Interviewer: The target is the flagellar secretion chaperone FliS from Cellvibrionales: MKRRGAAGAYKKISEESLVETADSHELVSLLFRELFNSLSTAEDNFKTGDLVSMRNRITKASRILTGLQGGLDFEHGGEIAGNLAELYGYCIRRLLDSNSKGNVDGVIETKRLMLPIAEAWNTIKK

The starting nanobody is: QVQLVESGGGLVQAGDSLRLSCAASGLPVSLYVMGWFRQAPGREREFVASINLSGTATYGTDSVKGRFAISRDNAKNTMYLQMNSLKPEDTAVYYCAADVAPESEEDYDYWGQGTQVTVSS

Modelled complex:
């Protein structure tokens, strides 16, 4: 169970030299929101038989997970950053499998696994 | 509710300049890949320019690269396309678009309704 620690796994944008990017909490929150939008749309596309659109949404979800994985801070995030990297990698592989087979199984599993991570992130004050 | 609204189009003569604006609400332009596309009558929509989170611009063709400049103003939550040395072949409807992780030019999830640019000789 991953109720805490997700925020500590992501790099923070320091204000001491140059503030060029928006709040990293806001960026990660947007990525989670867009991830779940893509996964839910893929499920809807599967239900309507639109496998081309489903695969496009799966590919989008995979790219978002790659971005989340790339934002991890292994130096300061410790074991939690490693665990998240492994989880994101697993979800990417499950999405690839669903994309290849034309089914929704990896989408459903990715939603289930990622929901507690996104919920924990949303309860963290910035 | 995400909304992208283009403005600044119109009728101009060859050689003129225009600046298009894309005002965003419901998303911060600083956290999305922002892009401009155009579609001339009877042609497929084509990529004009994009600007990523770090401010790096990409342009669709060499002809556009030397004449057009994409930028954004995070404080006004607005993206711009400065178009210089306009030619009749630049006549098109221009669209702004936004996405968190576009793989190709058609992967953008959010689109404006377009603004007409007409360049007469």

Designer: Every structure and effect on binding here is a computed prediction, not a measurement.

Interviewer: Numbering each chain sequentially, the first step mutates the binder's tyrosine 32 to phenylalanine in CDR1 and alanine 101 to asparagine in CDR3. Would ordering that give me a better binder?

Designer: The starting design, our template, has no reliable pose, so neither residue has known contacts. No, the prediction is a worse binder. It has no dependable placement either, and the template stays.

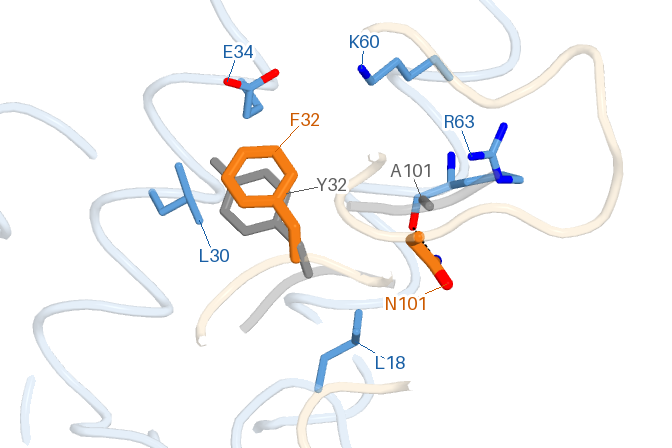
Tyrosine 32 to phenylalanine and alanine 101 to asparagine near target Leu30, Glu34 and Arg63, with old side chains gray, new ones orange and target residues blue. Dashes in these pictures mark polar contacts in a single prediction; the discussion ignores those that don't recur across predictions.

Interviewer: Are glutamate 103 to aspartate and aspartate 109 to glutamine, both in CDR3, likely to hurt the interaction?

Designer: Yes, they likely do. One acid is shortened and the other neutralized, but with no trustworthy pose before or after, contacts can't explain it.

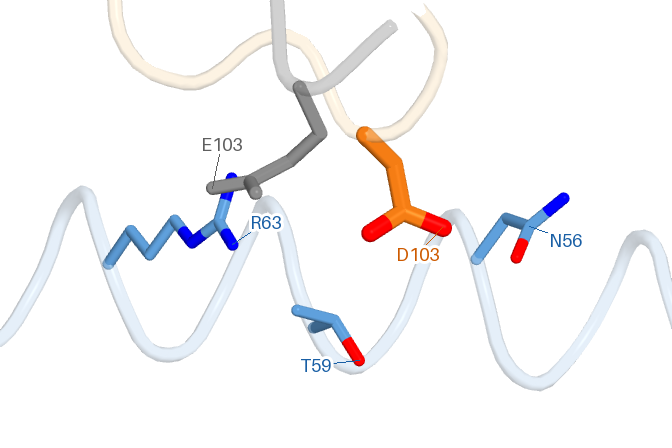
Glutamate 103 to aspartate, with target Asn56, Thr59 and Arg63.

Interviewer: True or false: serine 30 to methionine in CDR1, with leucine 53 to phenylalanine in CDR2, weakens binding.

Designer: True, it is predicted to weaken. Both side chains become bulkier and remain or turn hydrophobic, yet the binder's position stays uncertain.

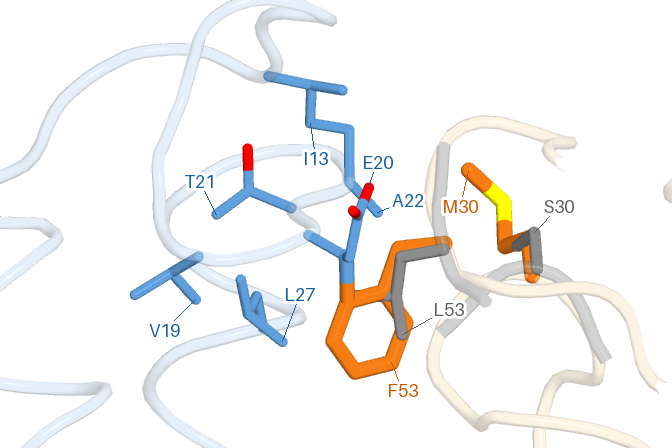
Serine 30 to methionine and leucine 53 to phenylalanine, with target Ile13, Val19 and Leu27.

Interviewer: Is tyrosine 32 to lysine, with aspartate 99 to phenylalanine in CDR3, worse than the template?

Designer: Yes, it is modelled as worse. The pair makes the binder more positive, but again there is no credible pose to interpret.

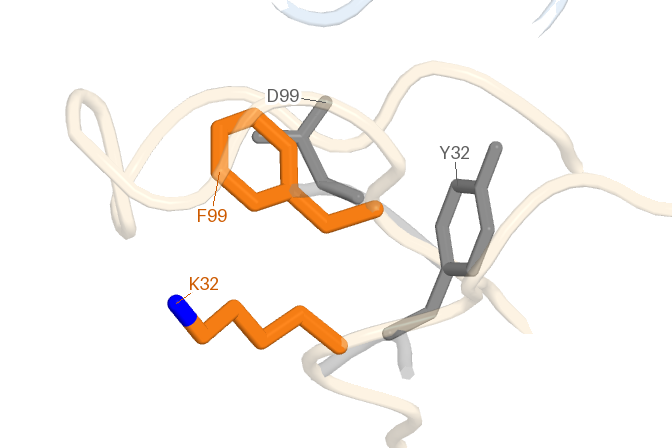
Tyrosine 32 to lysine and aspartate 99 to phenylalanine, with the old binder laid onto the new pose and no target residue close enough to draw.

Interviewer: Should proline 28 to isoleucine in CDR1 and glutamate 103 to alanine go into affinity maturation?

Designer: No, they are expected to undermine binding. Replacing proline can loosen a loop, but the placement is still too doubtful to assign a cause.

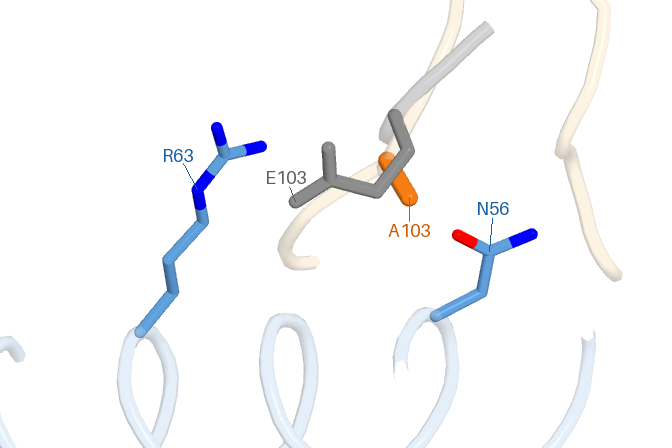
Glutamate 103 to alanine, with target Asn56 and Arg63 and the old binder laid onto the new pose.

Interviewer: Is tyrosine 32 to phenylalanine an upgrade when paired with tyrosine 110 to glutamine in CDR3?

Designer: No, a predicted downgrade, still without a settled pose. All three variants replacing Tyr32 fare worse, though each carries a second mutation.

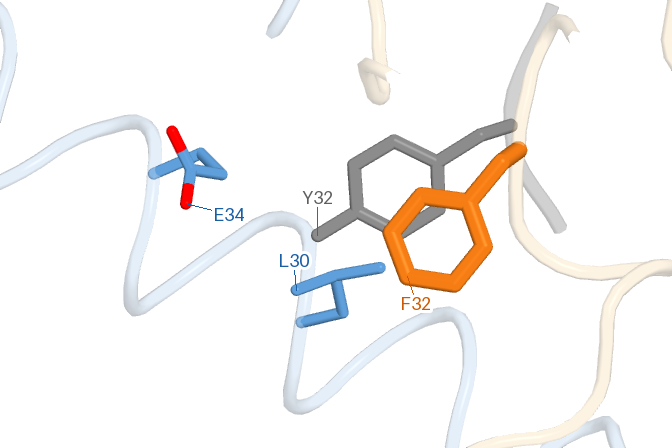
Tyrosine 32 to phenylalanine, with target Leu30 and Glu34.

Interviewer: Would leucine 53 to arginine and serine 54 to glycine, both in CDR2, give me a better binder?

Designer: Neither old residue has contacts I can trust. Yes, the prediction is a better binder, and it becomes the template. A credible pose appears, with Arg53 against the target's Leu27 and Gly54 making no consistent contact. Arginine's long stem can lie on a leucine while its charge stays in water, and glycine may let the loop relax. I can't separate their contributions.

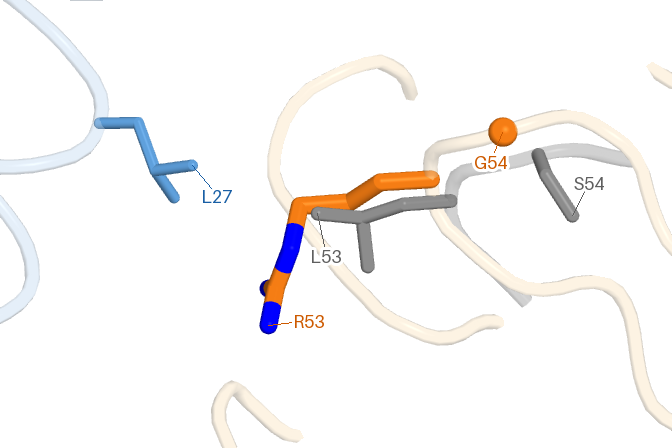
Leucine 53 to arginine and serine 54 to glycine, with target Leu27.

Interviewer: Are leucine 31 to glutamate in CDR1 and tyrosine 110 to phenylalanine likely to hurt?

Designer: The binder's Leu31 rests on the target's Glu26, Leu27 and Leu30, and Tyr110 hydrogen-bonds to its Glu34. Yes, they likely hurt badly, and the pose becomes unreliable. Glutamate would put a negative charge against two leucines and another acid, while phenylalanine lacks the hydroxyl for that bond. Either could be responsible.

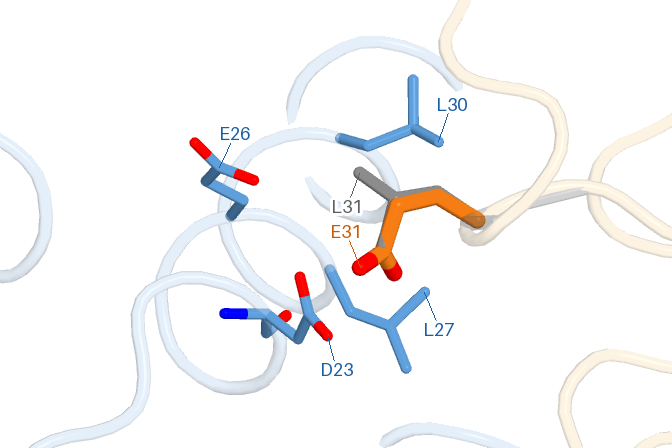
Leucine 31 to glutamate, laid onto the earlier pose, with target Asp23, Glu26, Leu27 and Leu30.

Interviewer: True or false: valine 100 to proline in CDR3, with tyrosine 110 to alanine, weakens binding.

Designer: Val100 touches the target's Leu30, Glu34 and Ile64, and Tyr110 has its bond to Glu34. True, it is computed to be weaker. The pose shifts: Pro100 meets the target's Leu30, Leu31 and Glu34, and Ala110 has no lasting contact. The binder's Glu106 and Asp107 gain backbone hydrogen bonds with target Arg57 and Lys60, but its Asp99 approaches Glu34. That repulsion and the lost tyrosine bond may outweigh the gains.

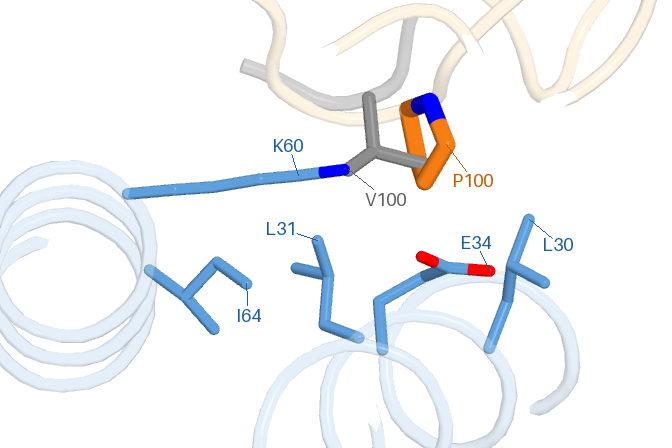
Valine 100 to proline, with target Leu30, Leu31, Glu34 and Ile64.

Interviewer: Is valine 100 to isoleucine, with alanine 101 to leucine, worse than the template?

Designer: Val100 has those same three partners, and Ala101 makes only a backbone hydrogen bond with the target's Arg63. No, it is predicted to be far better, and becomes the template. Ile100 lies against the target's Leu31 and Glu34, while Leu101 keeps the backbone bond and reaches target Leu31 and Ile64. The larger side chains probably cover this hydrophobic patch more fully. The pose also shifts, bringing the binder's Pro28 onto target Leu30 and letting Tyr32 and the Gly26 backbone hydrogen-bond to target Arg33.

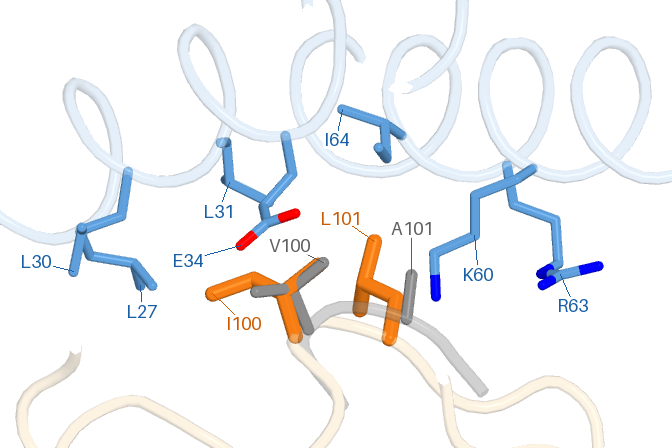
Valine 100 to isoleucine and alanine 101 to leucine, with target Leu31, Glu34, Arg63 and Ile64.

Interviewer: Should arginine 53 to glutamate and aspartate 109 to arginine go into affinity maturation?

Designer: Arg53 leans on the target's Leu27, and Asp109 forms salt bridges with its Arg57 and Lys60. No, these reversals are expected to undermine binding severely. The binder takes a different pose, with Glu53 paired to target Arg63, and Arg109 paired to target Glu34 but close to the positive Lys60. New salt bridges apparently don't make up for the arrangement they replace.

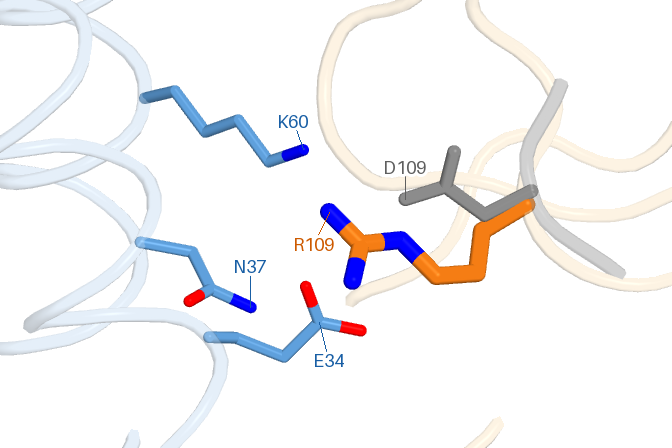
Aspartate 109 to arginine, with target Glu34, Asn37 and Lys60 and the old binder laid onto the new pose.

Interviewer: Is arginine 53 to isoleucine, with aspartate 109 to glutamate, an upgrade?

Designer: The same contacts are at stake. No, it is a large predicted downgrade. Ile53 makes no steady contact, and Glu109 bridges only to the target's Arg57. The binder's Asp107 also picks up Arg57, but Leu101 loses target Leu31. Length may matter as well as charge at 109, though the loss at 53 could equally be responsible.

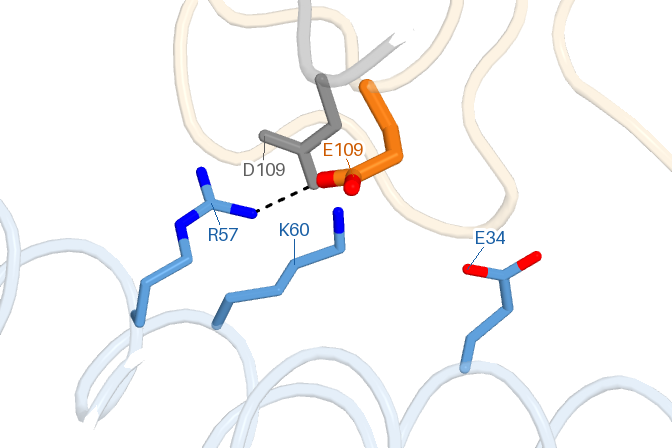
Aspartate 109 to glutamate, with target Glu34, Arg57 and Lys60.

Interviewer: Would tyrosine 32 to phenylalanine with aspartate 109 to serine give me a better binder?

Designer: Tyr32 sits against the target's Leu30 and Glu34 and hydrogen-bonds to its Arg33 and Glu34, while Asp109 holds its two bridges. No, the prediction is a much worse binder. Phe32 keeps the packing but loses the hydrogen bonds, and Ser109 only hydrogen-bonds to target Arg57. The binder's Asp107 takes over bridges to Arg57 and Lys60, so the missing hydroxyl may matter, although nothing isolates it.

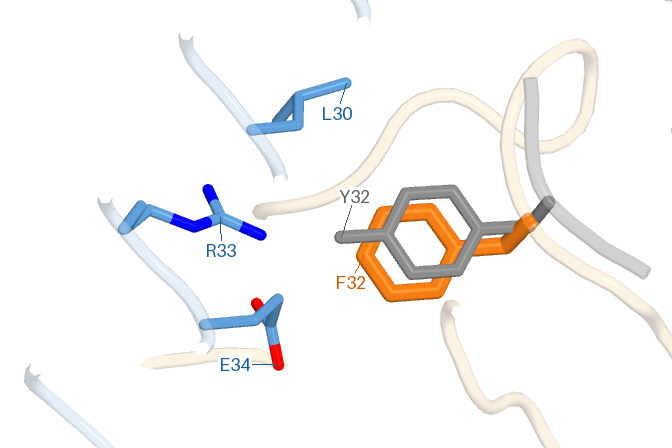
Tyrosine 32 to phenylalanine, with target Leu30, Arg33 and Glu34.

Interviewer: Are aspartate 109 to tyrosine and tyrosine 110 to arginine likely to hurt?

Designer: Asp109 pairs with the target's Arg57 and Lys60, and Tyr110 both touches and hydrogen-bonds to its Glu34. Yes, they likely hurt greatly, and no dependable pose remains. Removing an acid and adding a base near two positive target residues is a plausible cause.

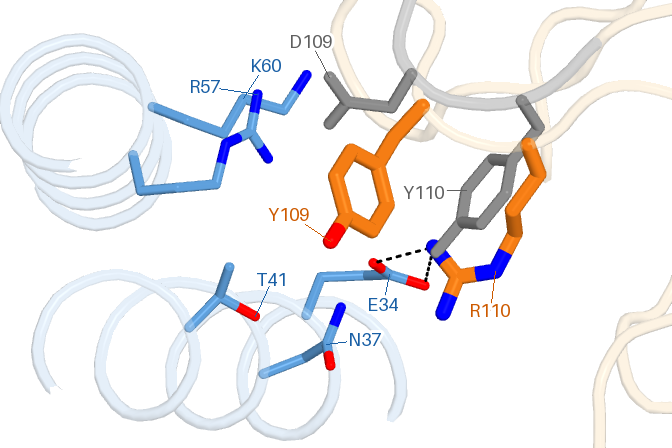
Aspartate 109 to tyrosine and tyrosine 110 to arginine, with target Glu34, Arg57 and Lys60.

Interviewer: True or false: leucine 27 to tyrosine and proline 28 to leucine, both in CDR1, weaken binding.

Designer: The binder's Leu27 only grazes target Arg33, and Pro28 rests on target Leu30. True, binding is predicted to be far weaker, and the placement turns uncertain. Such modest contacts hardly explain that, so these residues may instead be holding CDR1 in shape.

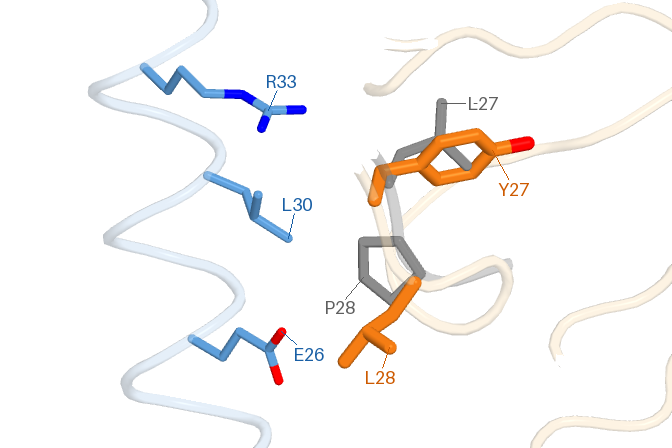
Leucine 27 to tyrosine and proline 28 to leucine, laid onto the earlier pose, with target Glu26, Leu30 and Arg33.

Interviewer: Is serine 30 to arginine, with valine 33 to tyrosine, also in CDR1, worse than the template?

Designer: Neither old residue touches the target consistently. No, it is modelled as better, and becomes the template. Arg30 forms salt bridges with the target's Asp23 and Glu26, while Tyr33 just brushes Glu16 in a target loop. A long positive side chain reaching two acids is the likelier explanation, but the mutations come together.

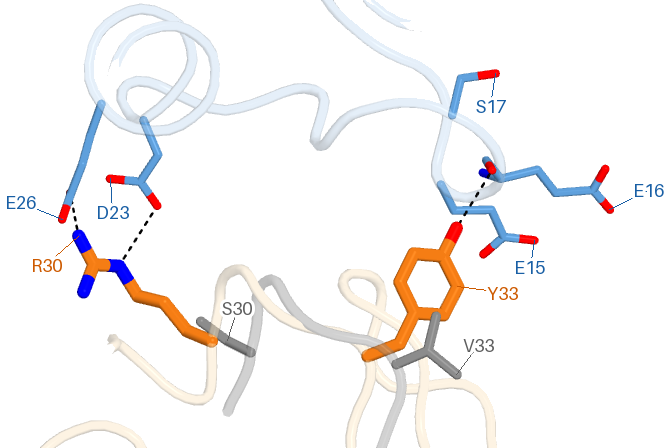
Serine 30 to arginine and valine 33 to tyrosine, with target Glu16, Asp23 and Glu26.

Interviewer: Should glycine 54 to alanine and glutamate 103 to threonine go into affinity maturation?

Designer: Gly54 has no regular partner, and Glu103 lies against the target's Arg63. They're optional, since predicted binding is about the same, and the template stays. Ala54 touches target Glu16 and makes a backbone-to-backbone hydrogen bond with it, and Thr103 still meets Arg63. The acid at 103 may be dispensable, unless a loss there cancels a gain at 54.

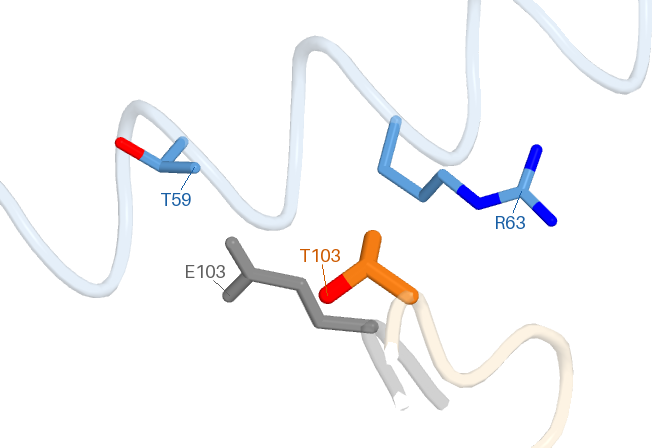
Glutamate 103 to threonine, with target Thr59 and Arg63.

Interviewer: Which design is best overall?

Designer: The template carrying Arg30, Tyr33, Arg53, Gly54, Ile100 and Leu101. It is predicted to bind far better than the start, with a confidently modelled interface: QVQLVESGGGLVQAGDSLRLSCAASGLPVRLYYMGWFRQAPGREREFVASINRGGTATYGTDSVKGRFAISRDNAKNTMYLQMNSLKPEDTAVYYCAADILPESEEDYDYWGQGTQVTVSS

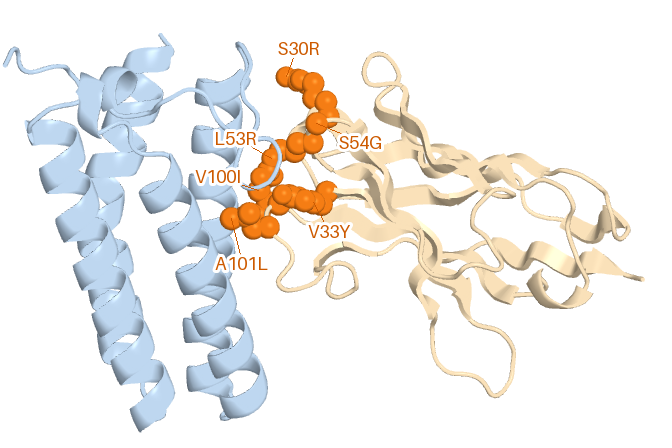
The whole final complex, with the target pale blue, the binder pale orange and side chains that differ from the start as orange spheres.

Interviewer: What does this target want from a binder?

Designer: The predictions favor covering the hydrophobic patch on its helices, Leu27, Leu30, Leu31 and Ile64. The binder does that with Pro28 and Leu31 in CDR1, the stem of Arg53, and large aliphatic side chains at 100 and 101.

Around the patch, they favor matched charges: arginine at binder position 30 for the target's Asp23 and Glu26, and aspartates at 109 for its Arg57 and Lys60 and at 99 for Lys60. Tyrosines at 32 and 110 supply hydrogen bonds to target Glu34, with Tyr32 also reaching Arg33, and the backbone at 101 and 102 bonds to target Arg63.

Positions 54 and 103 look more tolerant. The predictions argue against an acid at binder position 31, removing either tyrosine hydroxyl, replacing Asp109 even with glutamate, shortening Arg53, or remodelling positions 27 and 28. All the mutations come in pairs, so each single-position preference remains an inference.